Interviewer: The target is an HTH marR-type domain-containing protein from unclassified Eubacteriales.

Target sequence: MIKESSTLNELLVKNFKDILRTEEKVLNNKEETKELSMNEIHTLEIIGIDGQQIMSDISRKLRITISTLSITISRLLKKGYIQKVKSDTDRRAIKICLTEKGIIAFKLHEQFHKEMIDAVMKELSIGEFEVIIGFLDRINKFFSNKYKLS

Starting minibinder: SERHVFAAEILSFIHEQLVERAPIVIKERGDENEEQHRKDLQEIIEEFNKNLARFREVAASGSGPEAEAELRELVYELWHDTVELARFIIDLQ

The two are predicted to dock like this:
Amino acid sequence: MIKESSTLNELLVKNFKDILRTEEKVLNNKEETKELSMNEIHTLEIIGIDGQQIMSDISRKLRITISTLSITISRLLKKGYIQKVKSDTDRRAIKICLTEKGIIAFKLHEQFHKEMIDAVMKELSIGEFEVIIGFLDRINKFFSNKYKLS
Amino acid sequence: SERHVFAAEILSFIHEQLVERAPIVIKERGDENEEQHRKDLQEIIEEFNKNLARFREVAASGSGPEAEAELRELVYELWHDTVELARFIIDLQ
Repeated sequence: MIKESSTLNELLVKNFKDILRTEEKVLNNKEETKELSMNEIHTLEIIGIDGQQIMSDISRKLRITISTLSITISRLLKKGYIQKVKSDTDRRAIKICLTEKGIIAFKLHEQFHKEMIDAVMKELSIGEFEVIIGFLDRINKFFSNKYKLS
Repeated sequence: SERHVFAAEILSFIHEQLVERAPIVIKERGDENEEQHRKDLQEIIEEFNKNLARFREVAASGSGPEAEAELRELVYELWHDTVELARFIIDLQ
């Protein structure tokens, strides 16, 4: 038996995958980011512009091994997007932060997503939003009536 | 504004669909890290719920240009949390 919610779930995941691929293509046309892979862009996002992070926290958030992360970190160091900083409180701890080049790459990633959301918010009429909300309401009413949940 | 409220409602629906998908993908993957995957999923969900709660608070009590700016930033934060959930699912598949 085919479940319509699992089909919708799979379609939504595919759409997000296509969005991420589109971001990679857009950034590959920019001199500041053209050498970056999607994994490298995501790594810069996880490190962030306002903080310093240790390798174990980064690897946990990315859901990869420290060995695999070390490869990505080495590439980003060599390309000049990140730098290592010694912790003042624990001299054995090495922290990672973005360079100026890394901050530019992070902001271009952020700008892509903000511009996409802003364009959707600007280009859709109130009527088009109402149609989408009305569709969701019809789904809720169908299940409420079928199962007498009201 | 009304547009921000609509956007948050649509993102909440999308987020709920991805939340329903994630346990299925975790089970189908079936690796030795299943408990950690469930903890990671819960952290992602908690971040979305935190941002949605803040959105609702500002929408209910705020007015003027500062409130509108915060609502717009919170829509972006809800989007970001939704993308992170999608990436979590994509990486496990």

Designer: Every structure and effect described here comes from a computed prediction of the interface, not from measurement.

Interviewer: What does F6V/V75W/I90E do to the starting binder?

Designer: Predicted binding is greatly reduced. Binder F6 originally lies against target I126, F129, E130 and I133, while V75 grazes target I117 and I90 meets target K17. The variant cannot be placed reliably, so its contacts are unknown and no single substitution can be blamed.

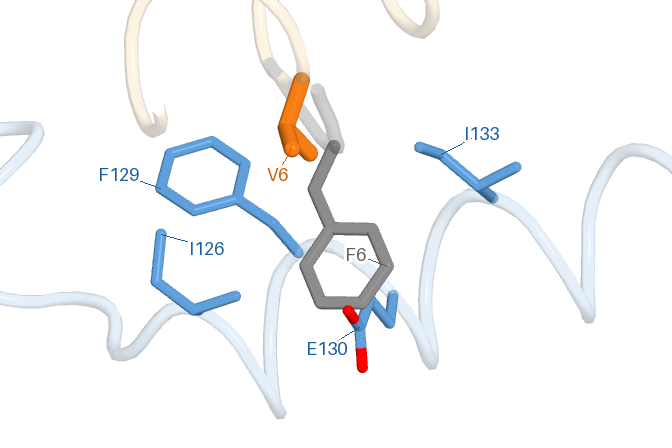
F6V is shown with target I126, F129, E130 and I133, with the old side chain gray, the new one orange and target residues blue. Here and below, any dashes link polar atoms that lie close in one sampled model; the text follows the consensus of the predictions, so the two can differ.

Interviewer: And I10R/W79I/F88W?

Designer: These are expected to reduce affinity sharply, again leaving no trustworthy placement. Beforehand, I10 touches target F129 and I132, F88 meets target R63, and W79 sits among target F16, I19, H113, M116 and I117. Burying a charge at position 10 could be costly, but this round doesn't isolate it.

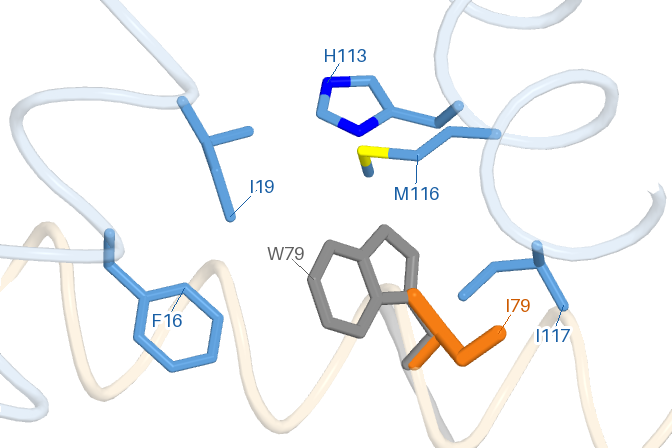
W79I, laid onto the earlier design's pose, appears with target F16, I19, H113, M116 and I117.

Interviewer: What about F13L alone?

Designer: Predicted binding is improved. In helix 1, the phenylalanine contacts target L8 and L136. Leucine keeps L136, adds target I133 and D137, and has a backbone hydrogen bond with target N140. Binder Q17 also gains a hydrogen bond to N140, so the smaller side chain may let the helix settle better. This becomes the parent sequence.

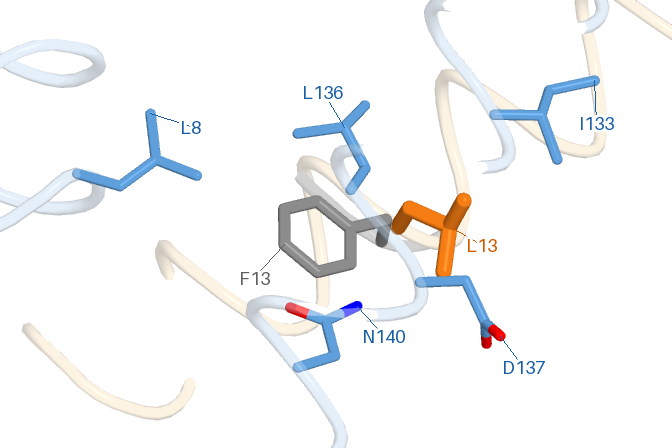
F13L is shown with target L8, I133, L136, D137 and N140.

Interviewer: How does D40I compare with that parent?

Designer: It is expected to reduce affinity. In helix 2, D40 touches target R63, and isoleucine reaches target R60 too. Binder D91 gains a salt bridge to R63, but binder I44 loses its contact there. A short acidic side chain plausibly suits these arginines better.

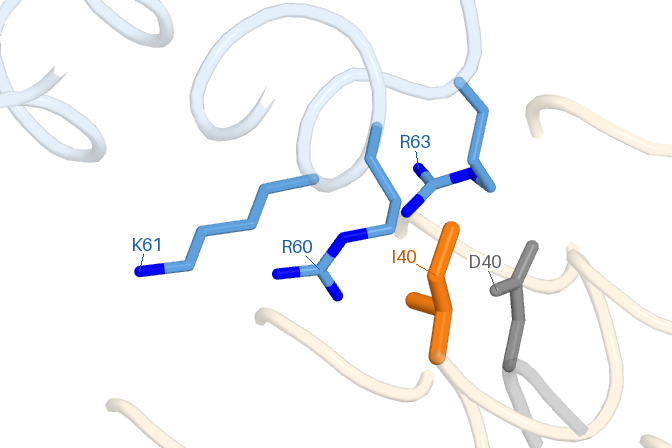
D40I appears beside target R60, K61 and R63.

Interviewer: What happens with H4F/D40E/E84I?

Designer: There is a large reduction in predicted binding. Position 4 still meets target M121, but E40 only skims target R60 and R63, and binder I44 loses R63. In helix 3, I84 gives up the glutamate's hydrogen bond to target H42. These losses may outweigh any relief of repulsion from target E45.

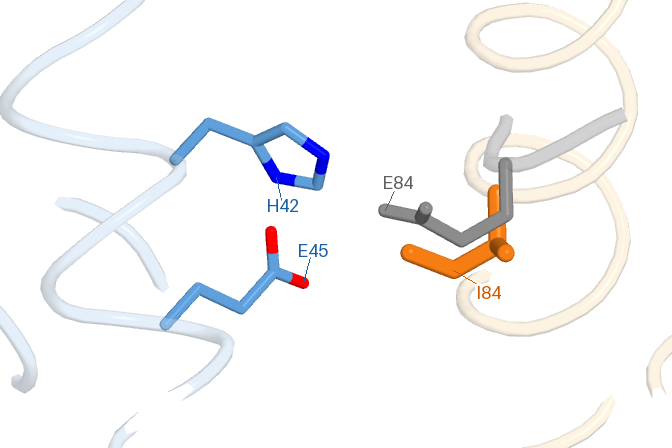
E84I is shown with target H42 and E45.

Interviewer: And the round with F6L/E16D/E20F?

Designer: The combination is expected to enhance affinity. L6 retains target I126, F129 and I133, while D16 loses a hydrogen bond to target N140. Position 20, previously making only glancing contacts, now rests against target N140, F143 and L149. That largely nonpolar contact is a plausible source of the gain, though it isn't tested alone. All three substitutions join F13L in the parent sequence.

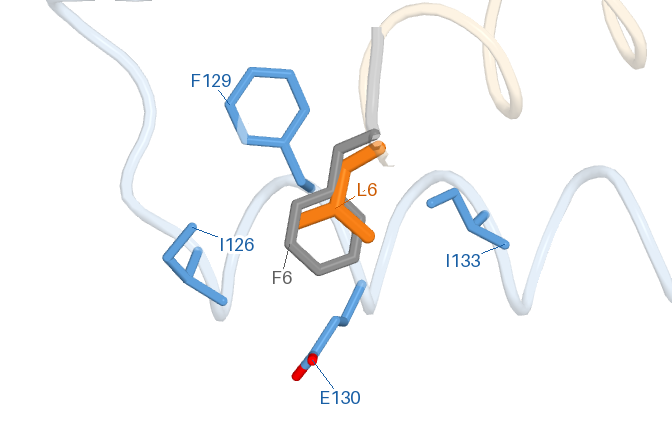
F6L appears with target I126, F129, E130 and I133.

Interviewer: Where does R3L/L13H/L18Q lead?

Designer: Predicted binding is strongly reduced. L3 cannot make the arginine's hydrogen bonds to the backbone of target M121 and L124. H13 hydrogen-bonds to target N140 but loses target I133, and Q18 only brushes target F16, which leucine leans against. Both polar and nonpolar losses may contribute.

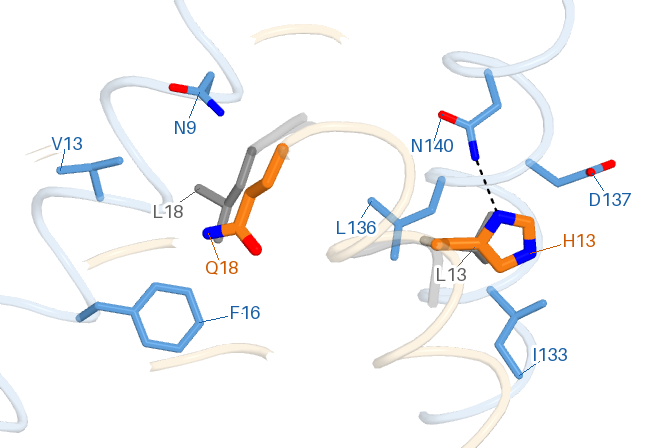
L13H and L18Q are shown with target N9, V13, F16, I133, L136, D137 and N140.

Interviewer: What does I89Y do?

Designer: It reduces predicted binding. Tyrosine keeps this helix 3 position's contact with target V13 and adds a hydrogen bond to target N9. However, Q17 loses its bond to target N140, and L18 leaves target F16. The larger ring seems to disturb how helix 1 sits.

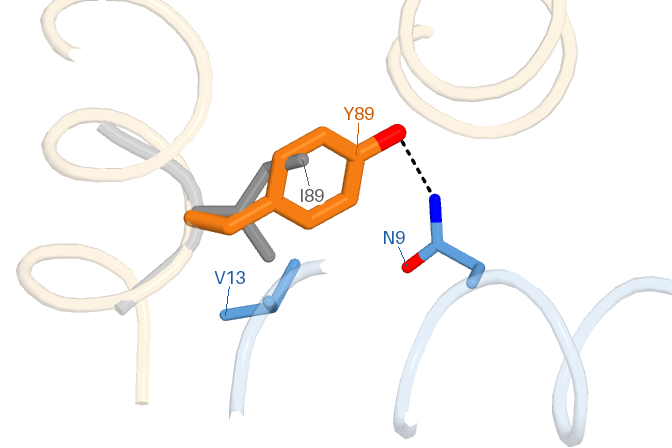
I89Y appears beside target N9 and V13.

Interviewer: How about D40V/I44S/E84T?

Designer: Expected affinity is reduced. V40 touches target R60 and R63, but S44 lacks the isoleucine's contact with R63, and binder E43 loses its salt bridge there. T84 also forfeits the hydrogen bond to target H42. The shorter side chains at 44 and 84 probably cannot reach their partners.

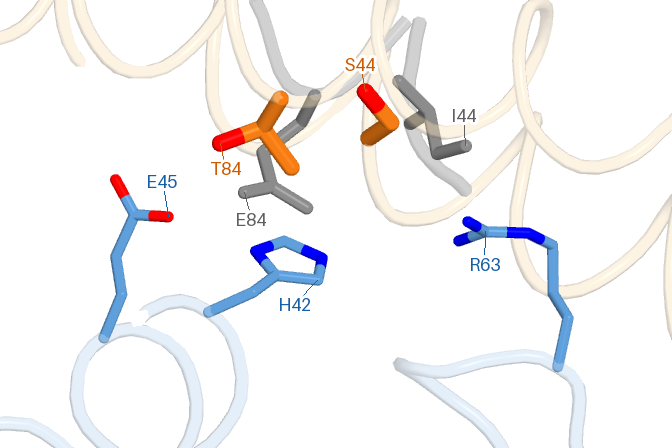
E84T and I44S are shown with target H42, E45 and R63.

Interviewer: And R87N by itself?

Designer: Predicted binding is reduced. From helix 3, arginine spans target L20 and H42, whereas asparagine reaches only H42. This suggests that arginine's long carbon chain is useful as packing surface.

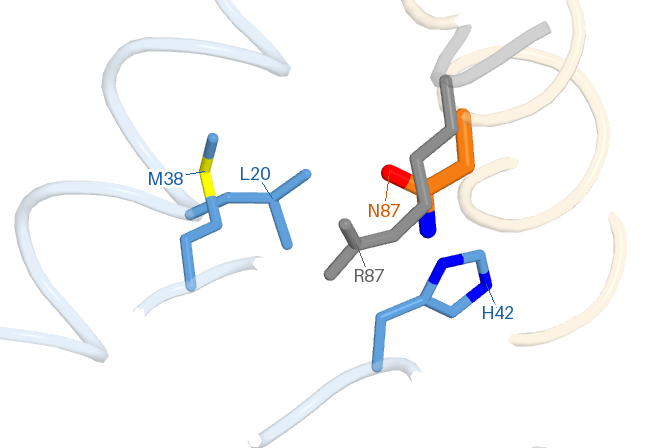
R87N appears with target L20, M38 and H42.

Interviewer: What comes of I14Y/E84R/I89L?

Designer: This set is expected to reduce affinity greatly. Y14 trades target F16 for contact with target L12 and a hydrogen bond to its backbone. R84 and L89 keep no consistent contacts, giving up target H42 and V13 respectively. Binder L18 also leaves F16, so poorer coverage of that ring may be part of the cost.

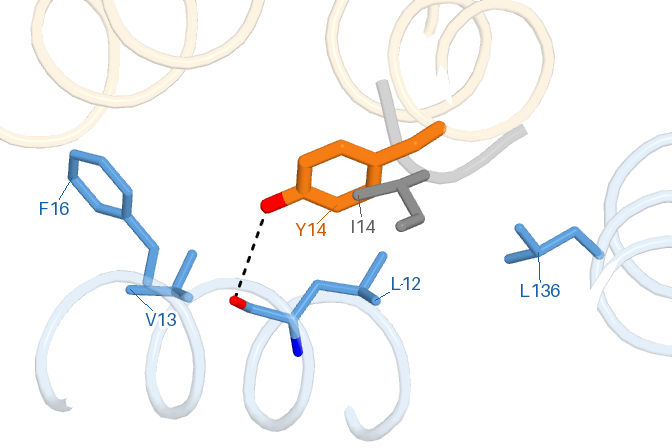
I14Y is shown with target L12, V13, F16 and L136.

Interviewer: What about R3Q/L18F/R87E?

Designer: Predicted binding is much reduced. Q3 preserves the hydrogen bonds to the backbone of target M121 and L124, and F18 keeps target F16 while adding target L12 and V13. E87 holds target L20 but loses target H42, and binder D40 and E43 lose their interactions with target R63. Those losses may matter, though the contacts don't clearly explain so large a drop.

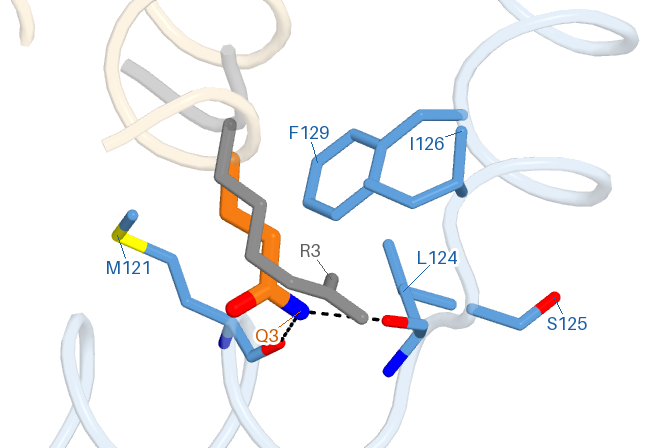
R3Q appears with target M121, L124, S125, I126 and F129.

Interviewer: How does R72M fare?

Designer: Predicted binding is essentially unchanged. This helix 3 position swaps a salt bridge with target D118 for nonpolar contact with target M121, perhaps an even trade. The parent sequence keeps R72.

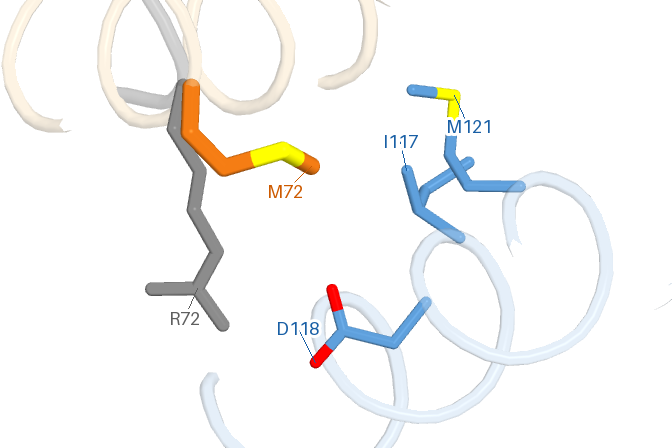
R72M is shown with target I117, D118 and M121.

Interviewer: And I90L?

Designer: It leaves expected affinity about the same. Both side chains touch target K17 from the end of helix 3, and leucine's extra contact with target V13 brings no evident benefit. I90 stays.

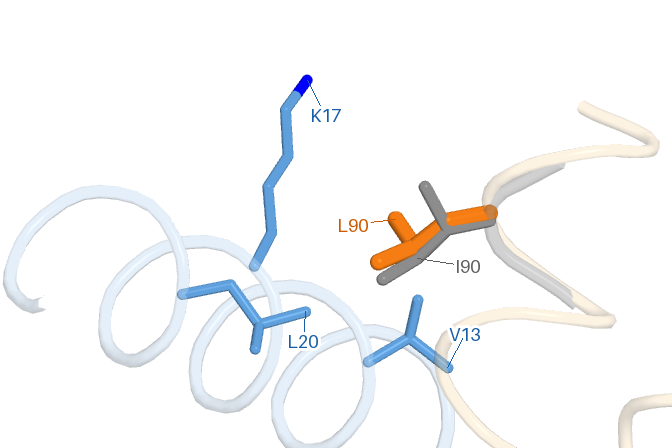
I90L appears beside target V13, K17 and L20.

Interviewer: What does L6Y/E9Q/L13F do?

Designer: It is expected to reduce affinity. Y6 adds a hydrogen bond to target E130, and position 9 still touches target I133. F13 keeps target L136 but exchanges I133, D137 and N140 for target L8 and I139. Binder Q17 loses its bond to N140, and F20 leaves target F143 and L149. That fits the earlier preference for leucine at 13, although the other substitutions may contribute.

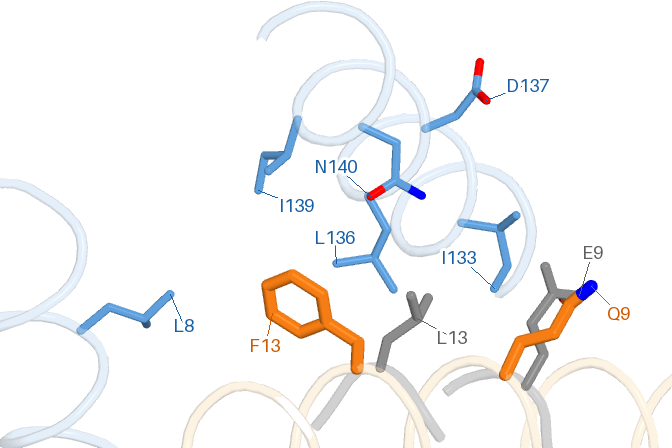
L13F and E9Q are shown with target L8, I133, L136, D137, I139 and N140.

Interviewer: How about E9V/R21H/T82F?

Designer: Predicted binding is sharply reduced. Positions 9 and 82 keep their respective partners, target I133 and F16. H21 retains target N9 but loses the salt bridge to target E10. Meanwhile, L18 leaves target F16 and R87 leaves target L20. The missing charge pair or crowding by F82 could be responsible.

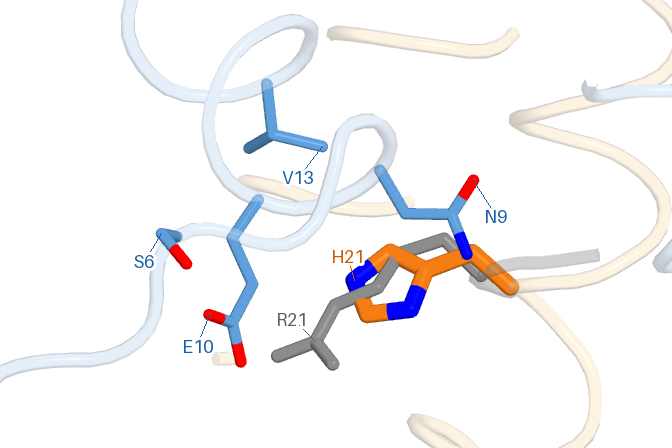
R21H appears with target S6, N9, E10 and V13.

Interviewer: What happens with A7D?

Designer: The substitution reduces predicted binding. Both residues touch target M121 from helix 1, but aspartate puts a charge against that nonpolar side chain, probably at the cost of shedding water. Nearby, binder H4 loses M121, and R3 shifts from target I126 to F129.

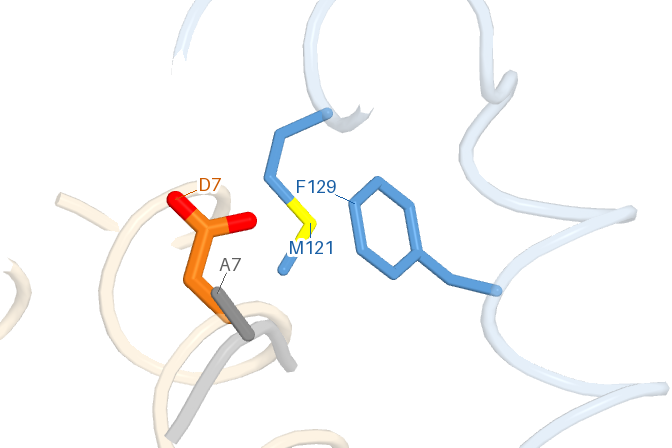
A7D is shown with target M121 and F129.

Interviewer: And W79N?

Designer: Predicted binding is roughly unchanged. In helix 3, tryptophan contacts target F16, I19, M116 and I117 and hydrogen-bonds to target H113. Asparagine merely grazes H113 and I117. Binder I14 gains target L12, while E73 loses its salt bridge to target K114. The contacts don't explain why so much can be spared. The parent sequence keeps W79.

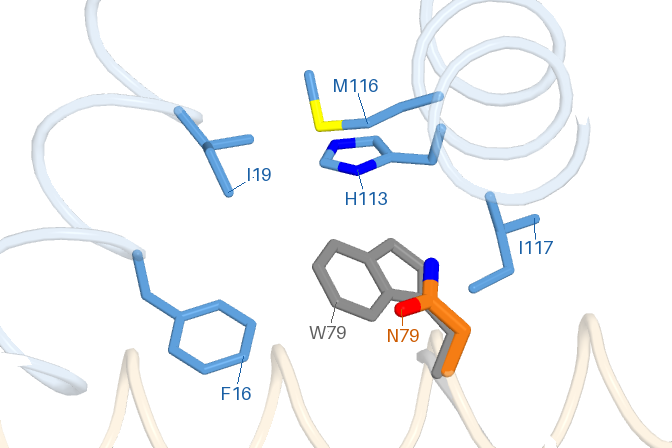
W79N appears with target F16, I19, H113, M116 and I117.

Interviewer: Which design is best overall?

Designer: The one carrying F6L/F13L/E16D/E20F. Its predicted binding is greatly improved over the start, and its interface is modelled with confidence.

Final sequence: SERHVLAAEILSLIHDQLVFRAPIVIKERGDENEEQHRKDLQEIIEEFNKNLARFREVAASGSGPEAEAELRELVYELWHDTVELARFIIDLQ

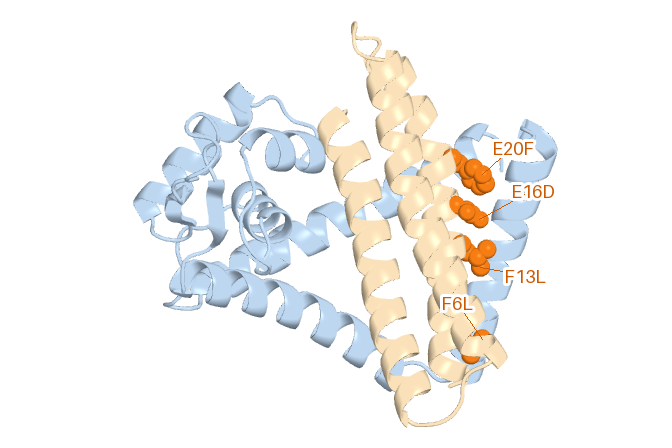
The whole final complex shows the target in pale blue and the binder in pale orange, with side chains that differ from the start as orange spheres.

Interviewer: What does this target want from a binder?

Designer: The predictions favor a mostly nonpolar face on helix 1. L6 and I10 cover the area around target F129 and I133, a small uncharged A7 meets target M121, and I14 and L18 rest on target F16. Leucine over phenylalanine at 13 is the only gain isolated to one substitution. An aromatic residue at 20, reaching target F143 and L149, is favored as part of a combination.

Around that face, the favored design keeps polar partners: R3 for the target backbone at M121 and L124, Q17 for target N140, R21 for target E10, and E84 for target H42. On helix 2, acidic D40 and E43 sit with I44 at target R63. Most of this evidence comes from combined substitutions, but single ones support aspartate at 40, a long arginine at 87 and isoleucine at 89. Positions 72, 79 and 90 tolerate the single replacements tried, even though W79 looks central.

The predictions argue against aspartate at 7, isoleucine at 40, a short side chain at 87 and a bulky ring at 89. They also suggest caution with any new contact that displaces helix 1 from its existing partners.